# Fitting a minibinder to the WWE domain of DTX1

On the WWE domain of the human E3 ubiquitin-protein ligase DTX1, a few strands display a phenylalanine, a methionine and an isoleucine, bordered by polar loops. Our 65-residue minibinder covers this patch with its second and third helices.

Target: GLGFPPQNVARVVVWEWLNEHSRWRPYTATVCHHIENVLKEDARGSVVLGQVDAQLVPYIIDLQSMHQFRQDTGTMRPVRR

Starting binder: LSKGEMSVLIDELLKEAIDLIERTGATQYNPPVKRWIREFNSGEMTKEEMILRLGILIRIIKSEQ

This is the structural model for those sequences.
């Protein structure tokens, strides 16, 4: 009788970044939702990750190139949807 | 693009990035640009990678205006 919603009631699009060991690592669900929100508004825009996660303050995703950019070091890593 | 066309584009993008940093005051990007120049001149970075990095940086700085 007790209705839990199905586990996949809301589909979550998972975004990943390629780390320094050539392994794809997922962003958190909150960050993925933020990326999706910016993508809907501007597919060629910039996603400021620190807006939703203080530990990601130096990171921006450039959606045009599909790269994560770390502002304090200039490090760039591919991202994928 | 040909290798010669990429070299011209790199020169143009580099001048644009340096000018943009100066005009906007985004001096936090001077160290990574200097490092990229060293890596490119040493052969550690391809022309394609240099174009990519400069393009991303220019877009990022413009988005911060």
């Amino acid at each position: 009788g007790l209705g839990f919603p199905p586990q996949n009631v809301a589909r979550v699009v998972v975004w990943e970044w390629l780390n320094e060991h050539s392994r794809w690592r997922p962003y958190t669900a909150t960050v993925c939702h933020h990326i999706e929100n910016v993508l809907k508004e501007d597919a060629r825009g910039s996603v400021v990750l620190g807006q939703v996660d203080a530990q990601l303050v130096p990171y921006i995703i450039d959606l045009q190139s599909m790269h994560q950019f770390r502002q304090d070091t200039g490090t760039m890593r591919p991202v994928r949807r | 693009l040909s290798k010669g066309e990429m070299s011209v584009l790199i020169d143009e993008l580099l001048k644009e990035a340096i000018d943009l940093i100066e005009r906007t005051g985004a001096t936090q990007y001077n160290p990574p640009v200097k490092r990229w120049i060293r890596e490119f001149n040493s052969g550690e970075m391809t022309k394609e990678e240099m174009i990519l990095r400069l393009g991303i940086l220019i877009r990022i700085i413009k988005s911060e205006q």

All structures and outcomes here are computed, not measured in an experiment. Each variant applies a few swaps to the running best, and they carry forward only if it ranks higher.

## Helix 3 and the target's strands

Problem: Could R53→V, L57→V and E64→S weaken the interaction?

Solution: Yes, the predicted weakening is large. Originally, binder R53 rests on target M76, L57 touches target F69, and E64 hydrogen-bonds to target Q71. Shorter side chains may not reach, but the variant has no reliable pose to check.

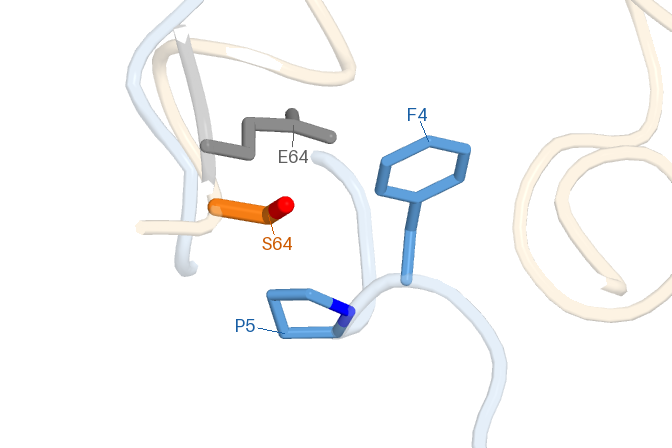
Binder E64→S with target F4 and P5, the old binder overlaid on the new pose (old side chain gray, new orange, target blue). Each close-up shows one of several predicted models, with close polar atoms joined by dashes; a bond that most other predictions lack is treated as absent in the text.

Problem: After L57→V and R59→S, how well does this binder bind?

Solution: Much less well, by prediction, with no dependable placement. Binder R59 forms a salt bridge with target D62 and leans on target Q64. Serine cannot supply that charge, and valine may fall short of target F69.

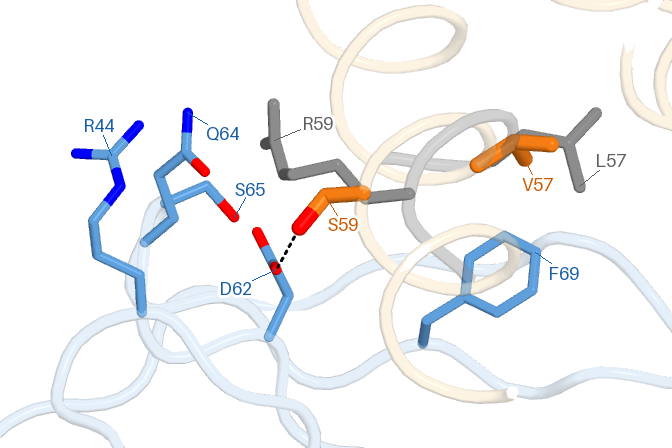
Binder R59→S and L57→V with target D62, Q64 and F69.

Problem: Would ordering R35→K, W36→Y and I60→V give me a better binder?

Solution: No, a worse one is predicted. All three positions keep their partners, and binder Y36 adds a hydrogen bond to the target's G74 backbone. The contacts don't explain the drop.

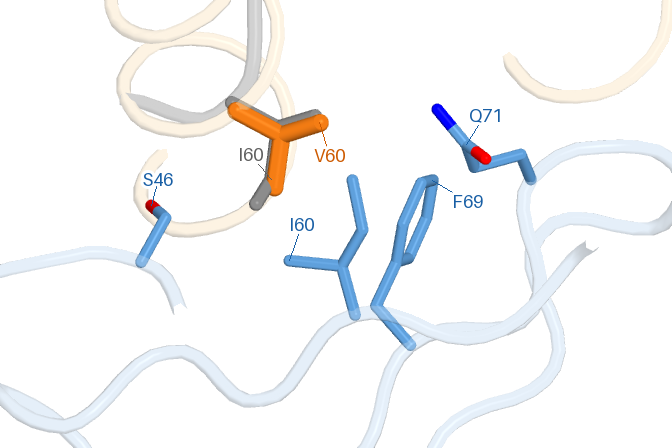
Binder I60→V with target I60, F69 and Q71.

Problem: Would a variant with R59→F, I60→M and S63→I be preferred over the running best?

Solution: No, the running best should bind far better, according to the model. The variant's placement is uncertain. All three new side chains are hydrophobic, and none can replace the salt bridge to target D62.

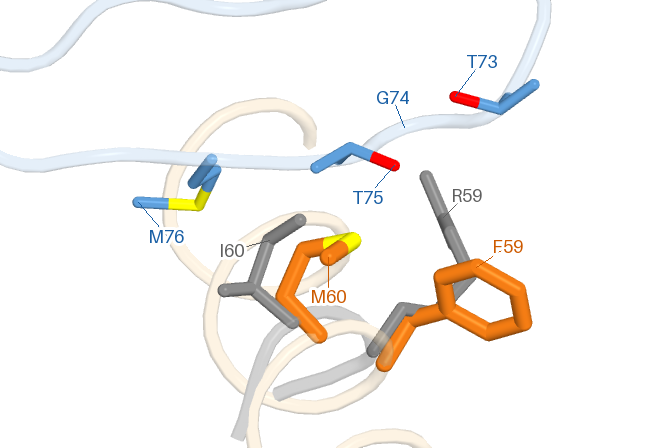
Binder I60→M and R59→F, overlaid on the new pose, with target T73, G74 and M76.

Problem: Tighter or looser binding after R59→I and I60→V?

Solution: Far looser in the prediction, without a trustworthy pose. Target D62 again loses its positive partner, a plausible cause, though the second swap prevents a clean test.

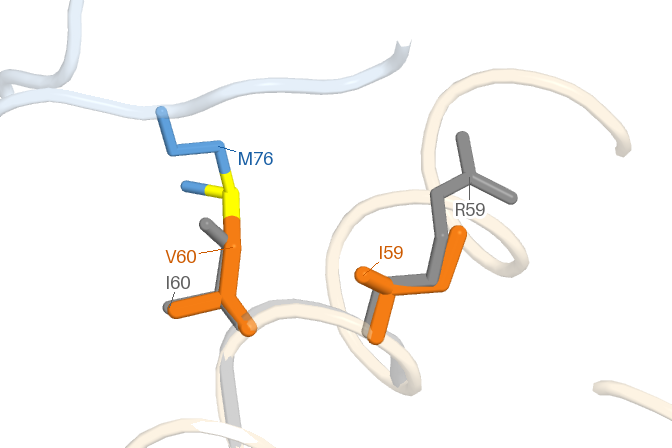
Binder I60→V and R59→I, overlaid on the new pose, with target M76.

## Around target F69

Problem: Could Y29→L and I56→L weaken the interaction?

Solution: Yes, modelled binding falls sharply. Binder Y29 lies against target F69 and hydrogen-bonds to target Q71; leucine, lacking both ring and hydroxyl, only grazes them. Binder position 56 meanwhile trades target S65 and H67 for D62.

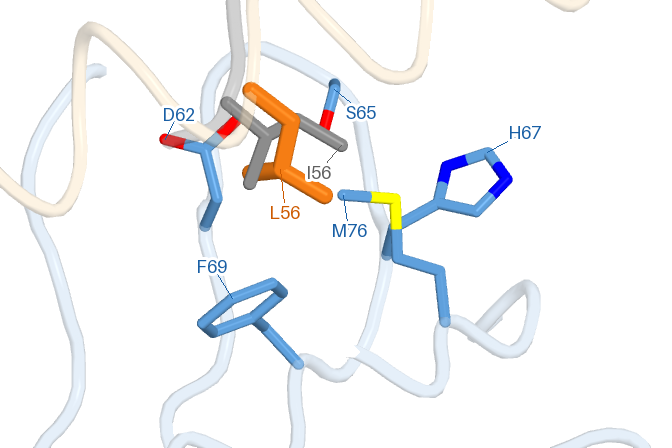
Binder I56→L with target D62, S65, H67, F69 and M76.

Problem: After I56→V and S63→A, how well does this binder bind?

Solution: Better than before, by prediction, so both swaps carry forward. Binder V56 touches target D62, F69 and M76, just as leucine did, while position 63 still only brushes target S46. Compact valine may fit more comfortably, or alanine may steady the helix.

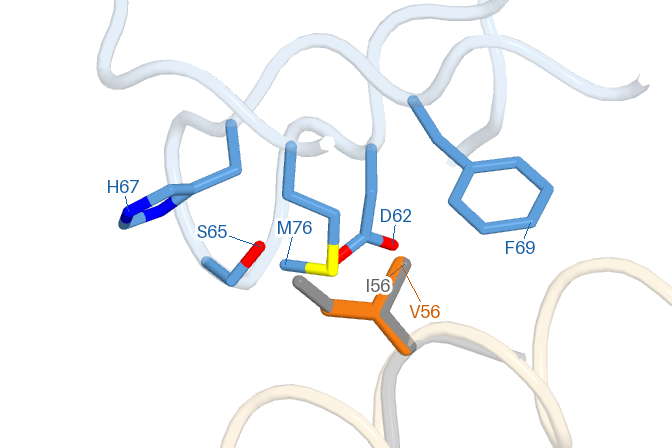
Binder I56→V with target D62, F69 and M76.

Problem: Would ordering Y29→S, V56→Y and I60→A give me a better binder?

Solution: No, a far worse one is expected, and no convincing pose emerges. All three original residues touch target F69. Shrinking two and enlarging the third probably spoils the fit around its ring.

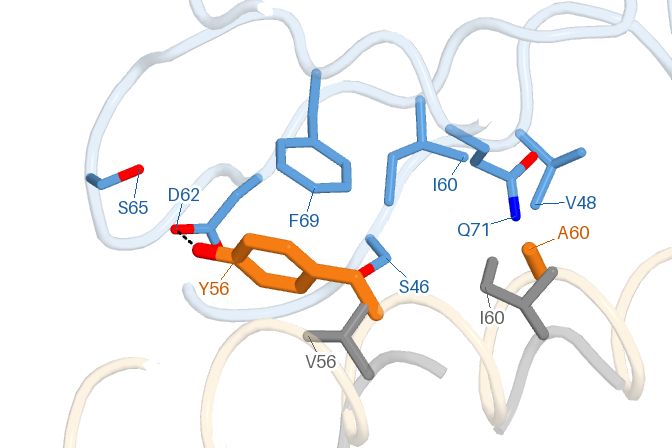
Binder V56→Y and I60→A, overlaid on the new pose, with target I60, D62 and F69.

Problem: Would a variant with P32→V, R35→K and I60→V be preferred over the running best?

Solution: Yes, it is predicted to bind better, and all three swaps stay. Each position keeps its partners, and binder L57 regains contact with target F69. Replacing proline may regularize helix 2. The other two swaps also appeared in a losing variant, but the background differed, so V32 cannot take sole credit.

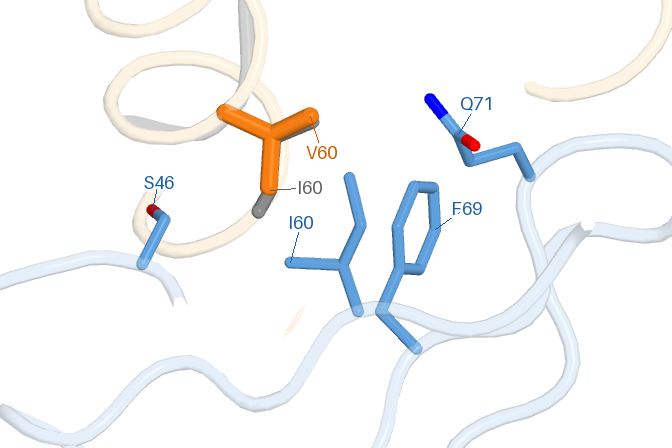
Binder I60→V with target S46, I60 and F69.

## Helix 2, the target's G74 edge and outlying positions

Problem: Tighter or looser binding after G4→K, E12→K and E39→K?

Solution: Probably looser, the prediction suggests. None of these positions steadily touches the target, so contacts offer no explanation. The shift toward positive charge might matter.

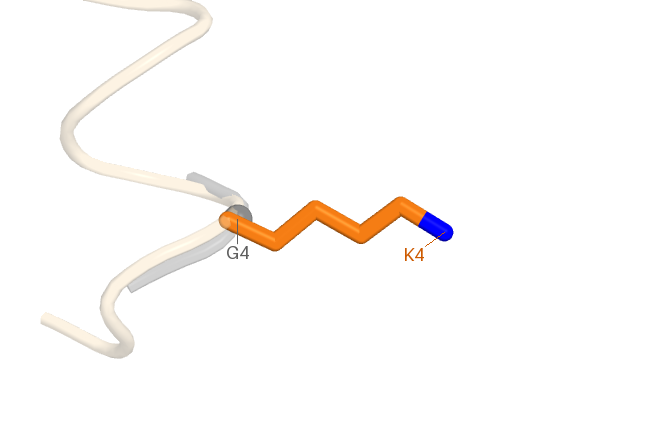
Binder G4→K, with no target residue near enough to draw.

Problem: Could Y29→S, W36→R and R59→M weaken the interaction?

Solution: Yes, severely in the model, which cannot place the binder reliably. The swaps remove two aromatic rings from target F69 and the salt bridge from target D62. Any of these losses could contribute.

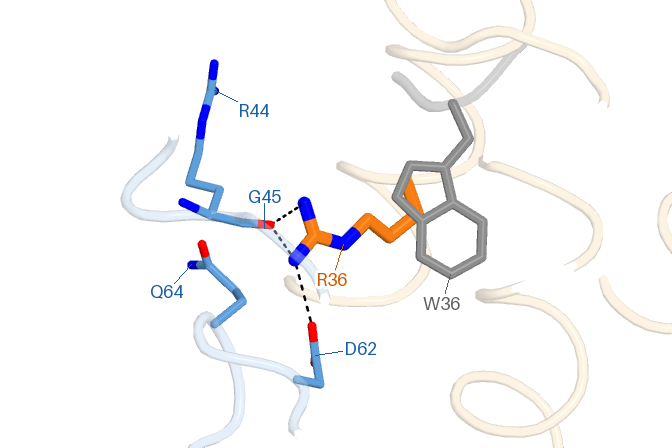
Binder W36→R, overlaid on the new pose, with target R44, D62 and Q64.

Problem: After V8→K, A17→L and W36→Y, how well does this binder bind?

Solution: About as well as before, by prediction, so the running best stands. Binder position 36 gives up target F69 but gains a hydrogen bond to the target's G74 backbone, perhaps an even trade. The other swaps lie outside the interface.

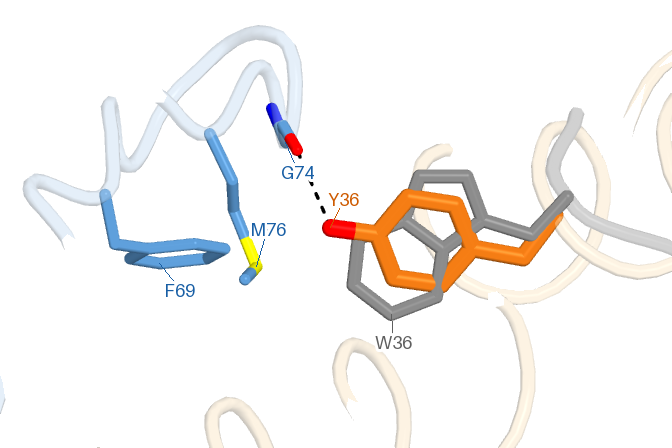
Binder W36→Y with target F69, G74 and M76.

Problem: Would ordering W36→Y, I37→K and E64→Q give me a better binder?

Solution: Yes, a slightly better one is predicted, and it becomes the running best. Binder Y36 makes the same trade, K37 has no lasting target contact, and binder Q64 loses the hydrogen bond to target Q71. The contacts leave this small gain unexplained.

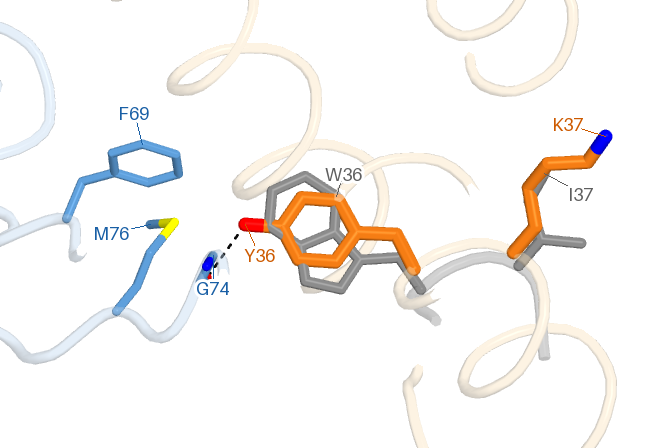
Binder W36→Y and I37→K with target F69, G74 and M76.

Problem: Would a variant with K35→T and Y36→S be preferred over the running best?

Solution: No, its computed binding is far weaker and its pose uncertain. Binder K35 and Y36 hydrogen-bond to the backbone of target T73 and G74, respectively. Threonine and serine are polar but probably too short to substitute.

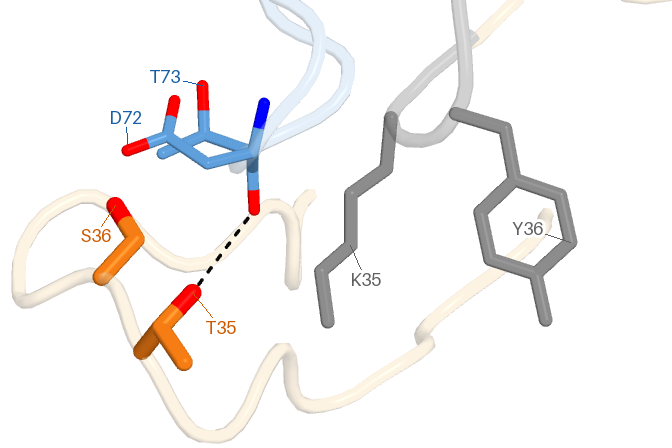
Binder Y36→S and K35→T, overlaid on the new pose, with target D72 and T73.

## The patch spanning target F69 and M76

Problem: Tighter or looser binding after V56→Y and V60→E?

Solution: Much looser is the prediction, with no settled pose. Tyrosine may crowd the space over target F69 and M76, while glutamate would bring a charge against hydrophobic target I60 and F69.

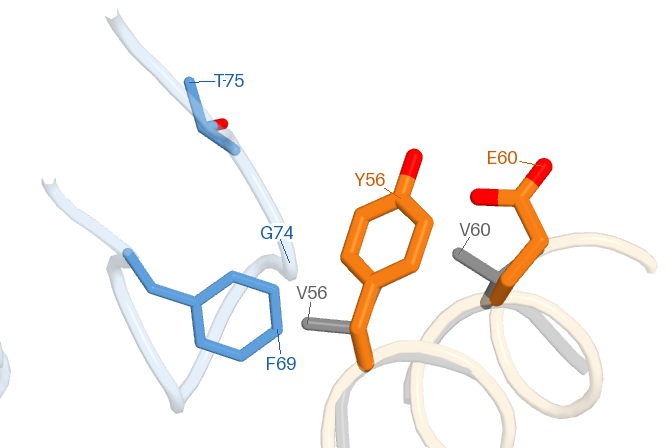
Binder V56→Y and V60→E, overlaid on the new pose, with target F69, G74 and T75.

Problem: Could V56→A and L57→F weaken the interaction?

Solution: Yes, weaker binding is expected. Binder A56 no longer reaches target F69. Binder F57 meets that ring more fully than leucine did, but apparently does not compensate.

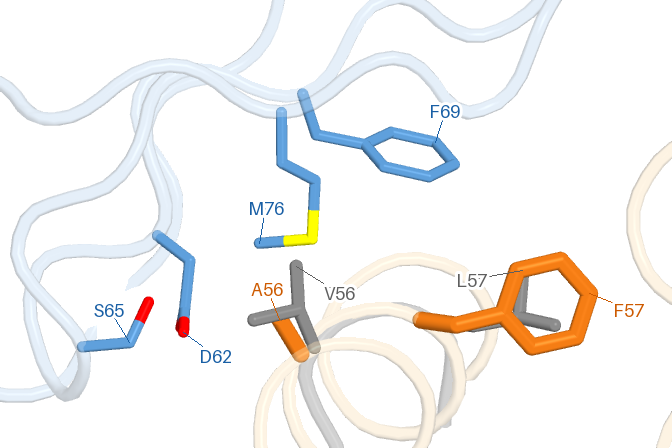
Binder V56→A and L57→F with target D62, F69 and M76.

Problem: After Y36→A, R53→W and A63→T, how well does this binder bind?

Solution: About equally well in the model, so nothing carries forward. Helix 2 loses contacts at binder positions 29, 32 and 36. However, binder W53 covers target F69 and M76 and takes over the bond to target G74, while binder T63 hydrogen-bonds to target S46. Gains and losses seem to cancel.

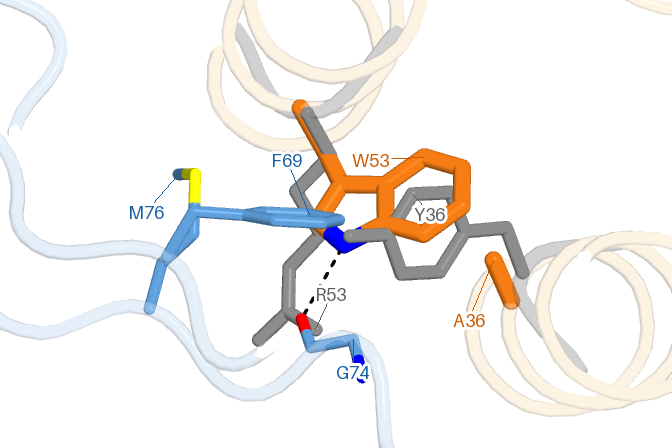
Binder R53→W and Y36→A with target F69, G74 and M76.

Problem: Would ordering I18→E, T46→S and R53→N give me a better binder?

Solution: No, an equivalent one is predicted, and the running best stays. Binder positions 18 and 46 sit outside the interface. Binder N53 only skims target M76, suggesting that arginine's contact there contributes little.

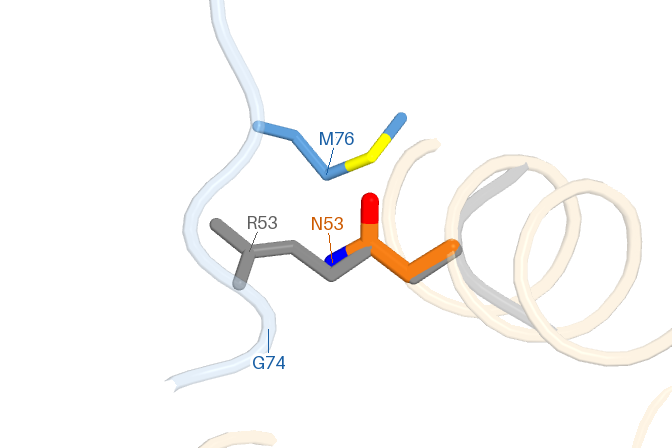
Binder R53→N with target G74 and M76.

Problem: Would a variant with Y36→W and R53→F be preferred over the running best?

Solution: Yes, modelled binding improves slightly, and both swaps are kept. Binder W36 reaches target F69 and M76 while retaining the backbone bond to target G74. Binder F53 lies on target M76, although binder L52 loses that contact. Aromatic rings pair well with methionine, so either swap could help.

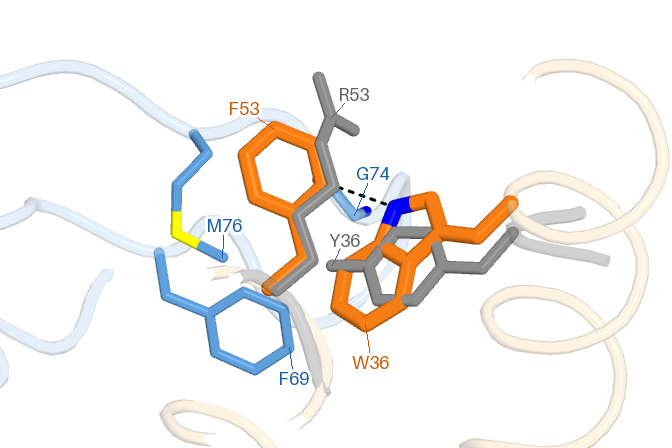
Binder Y36→W and R53→F with target F69, G74 and M76.

## The whole interface

This last variant is the overall best, with a confidently modelled interface and far better predicted binding than the start.

Final binder: LSKGEMSVLIDELLKEAIDLIERTGATQYNPVVKKWKREFNSGEMTKEEMILFLGVLIRVIKAQQ

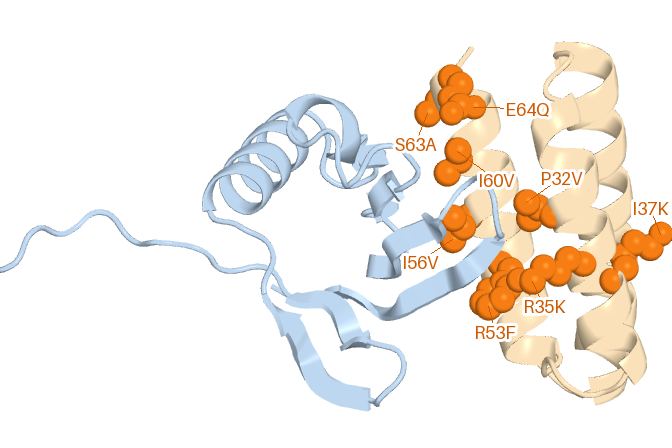
The final complex, with the target pale blue, the binder pale orange and side chains that differ from the start as orange spheres.

The predictions favor close hydrophobic packing around target F69 and M76: valines at binder positions 56 and 60, leucine at 57, and aromatic rings at 29 and 36. Tryptophan and tyrosine both serve at 36. Binder position 53 is tolerant, with phenylalanine in the best design.

Around that core, they favor binder R59 pairing with target D62, Y29 hydrogen-bonding to target Q71, V32 resting on target G74, and a long donor such as lysine at 35 reaching the target's T73 backbone.

Because swaps come in groups, the cautions are inferences. On the binder, the predictions argue against replacing R59 or Y29, putting tyrosine or alanine at 56, putting alanine or glutamate at 60, and shortening 35 and 36 together.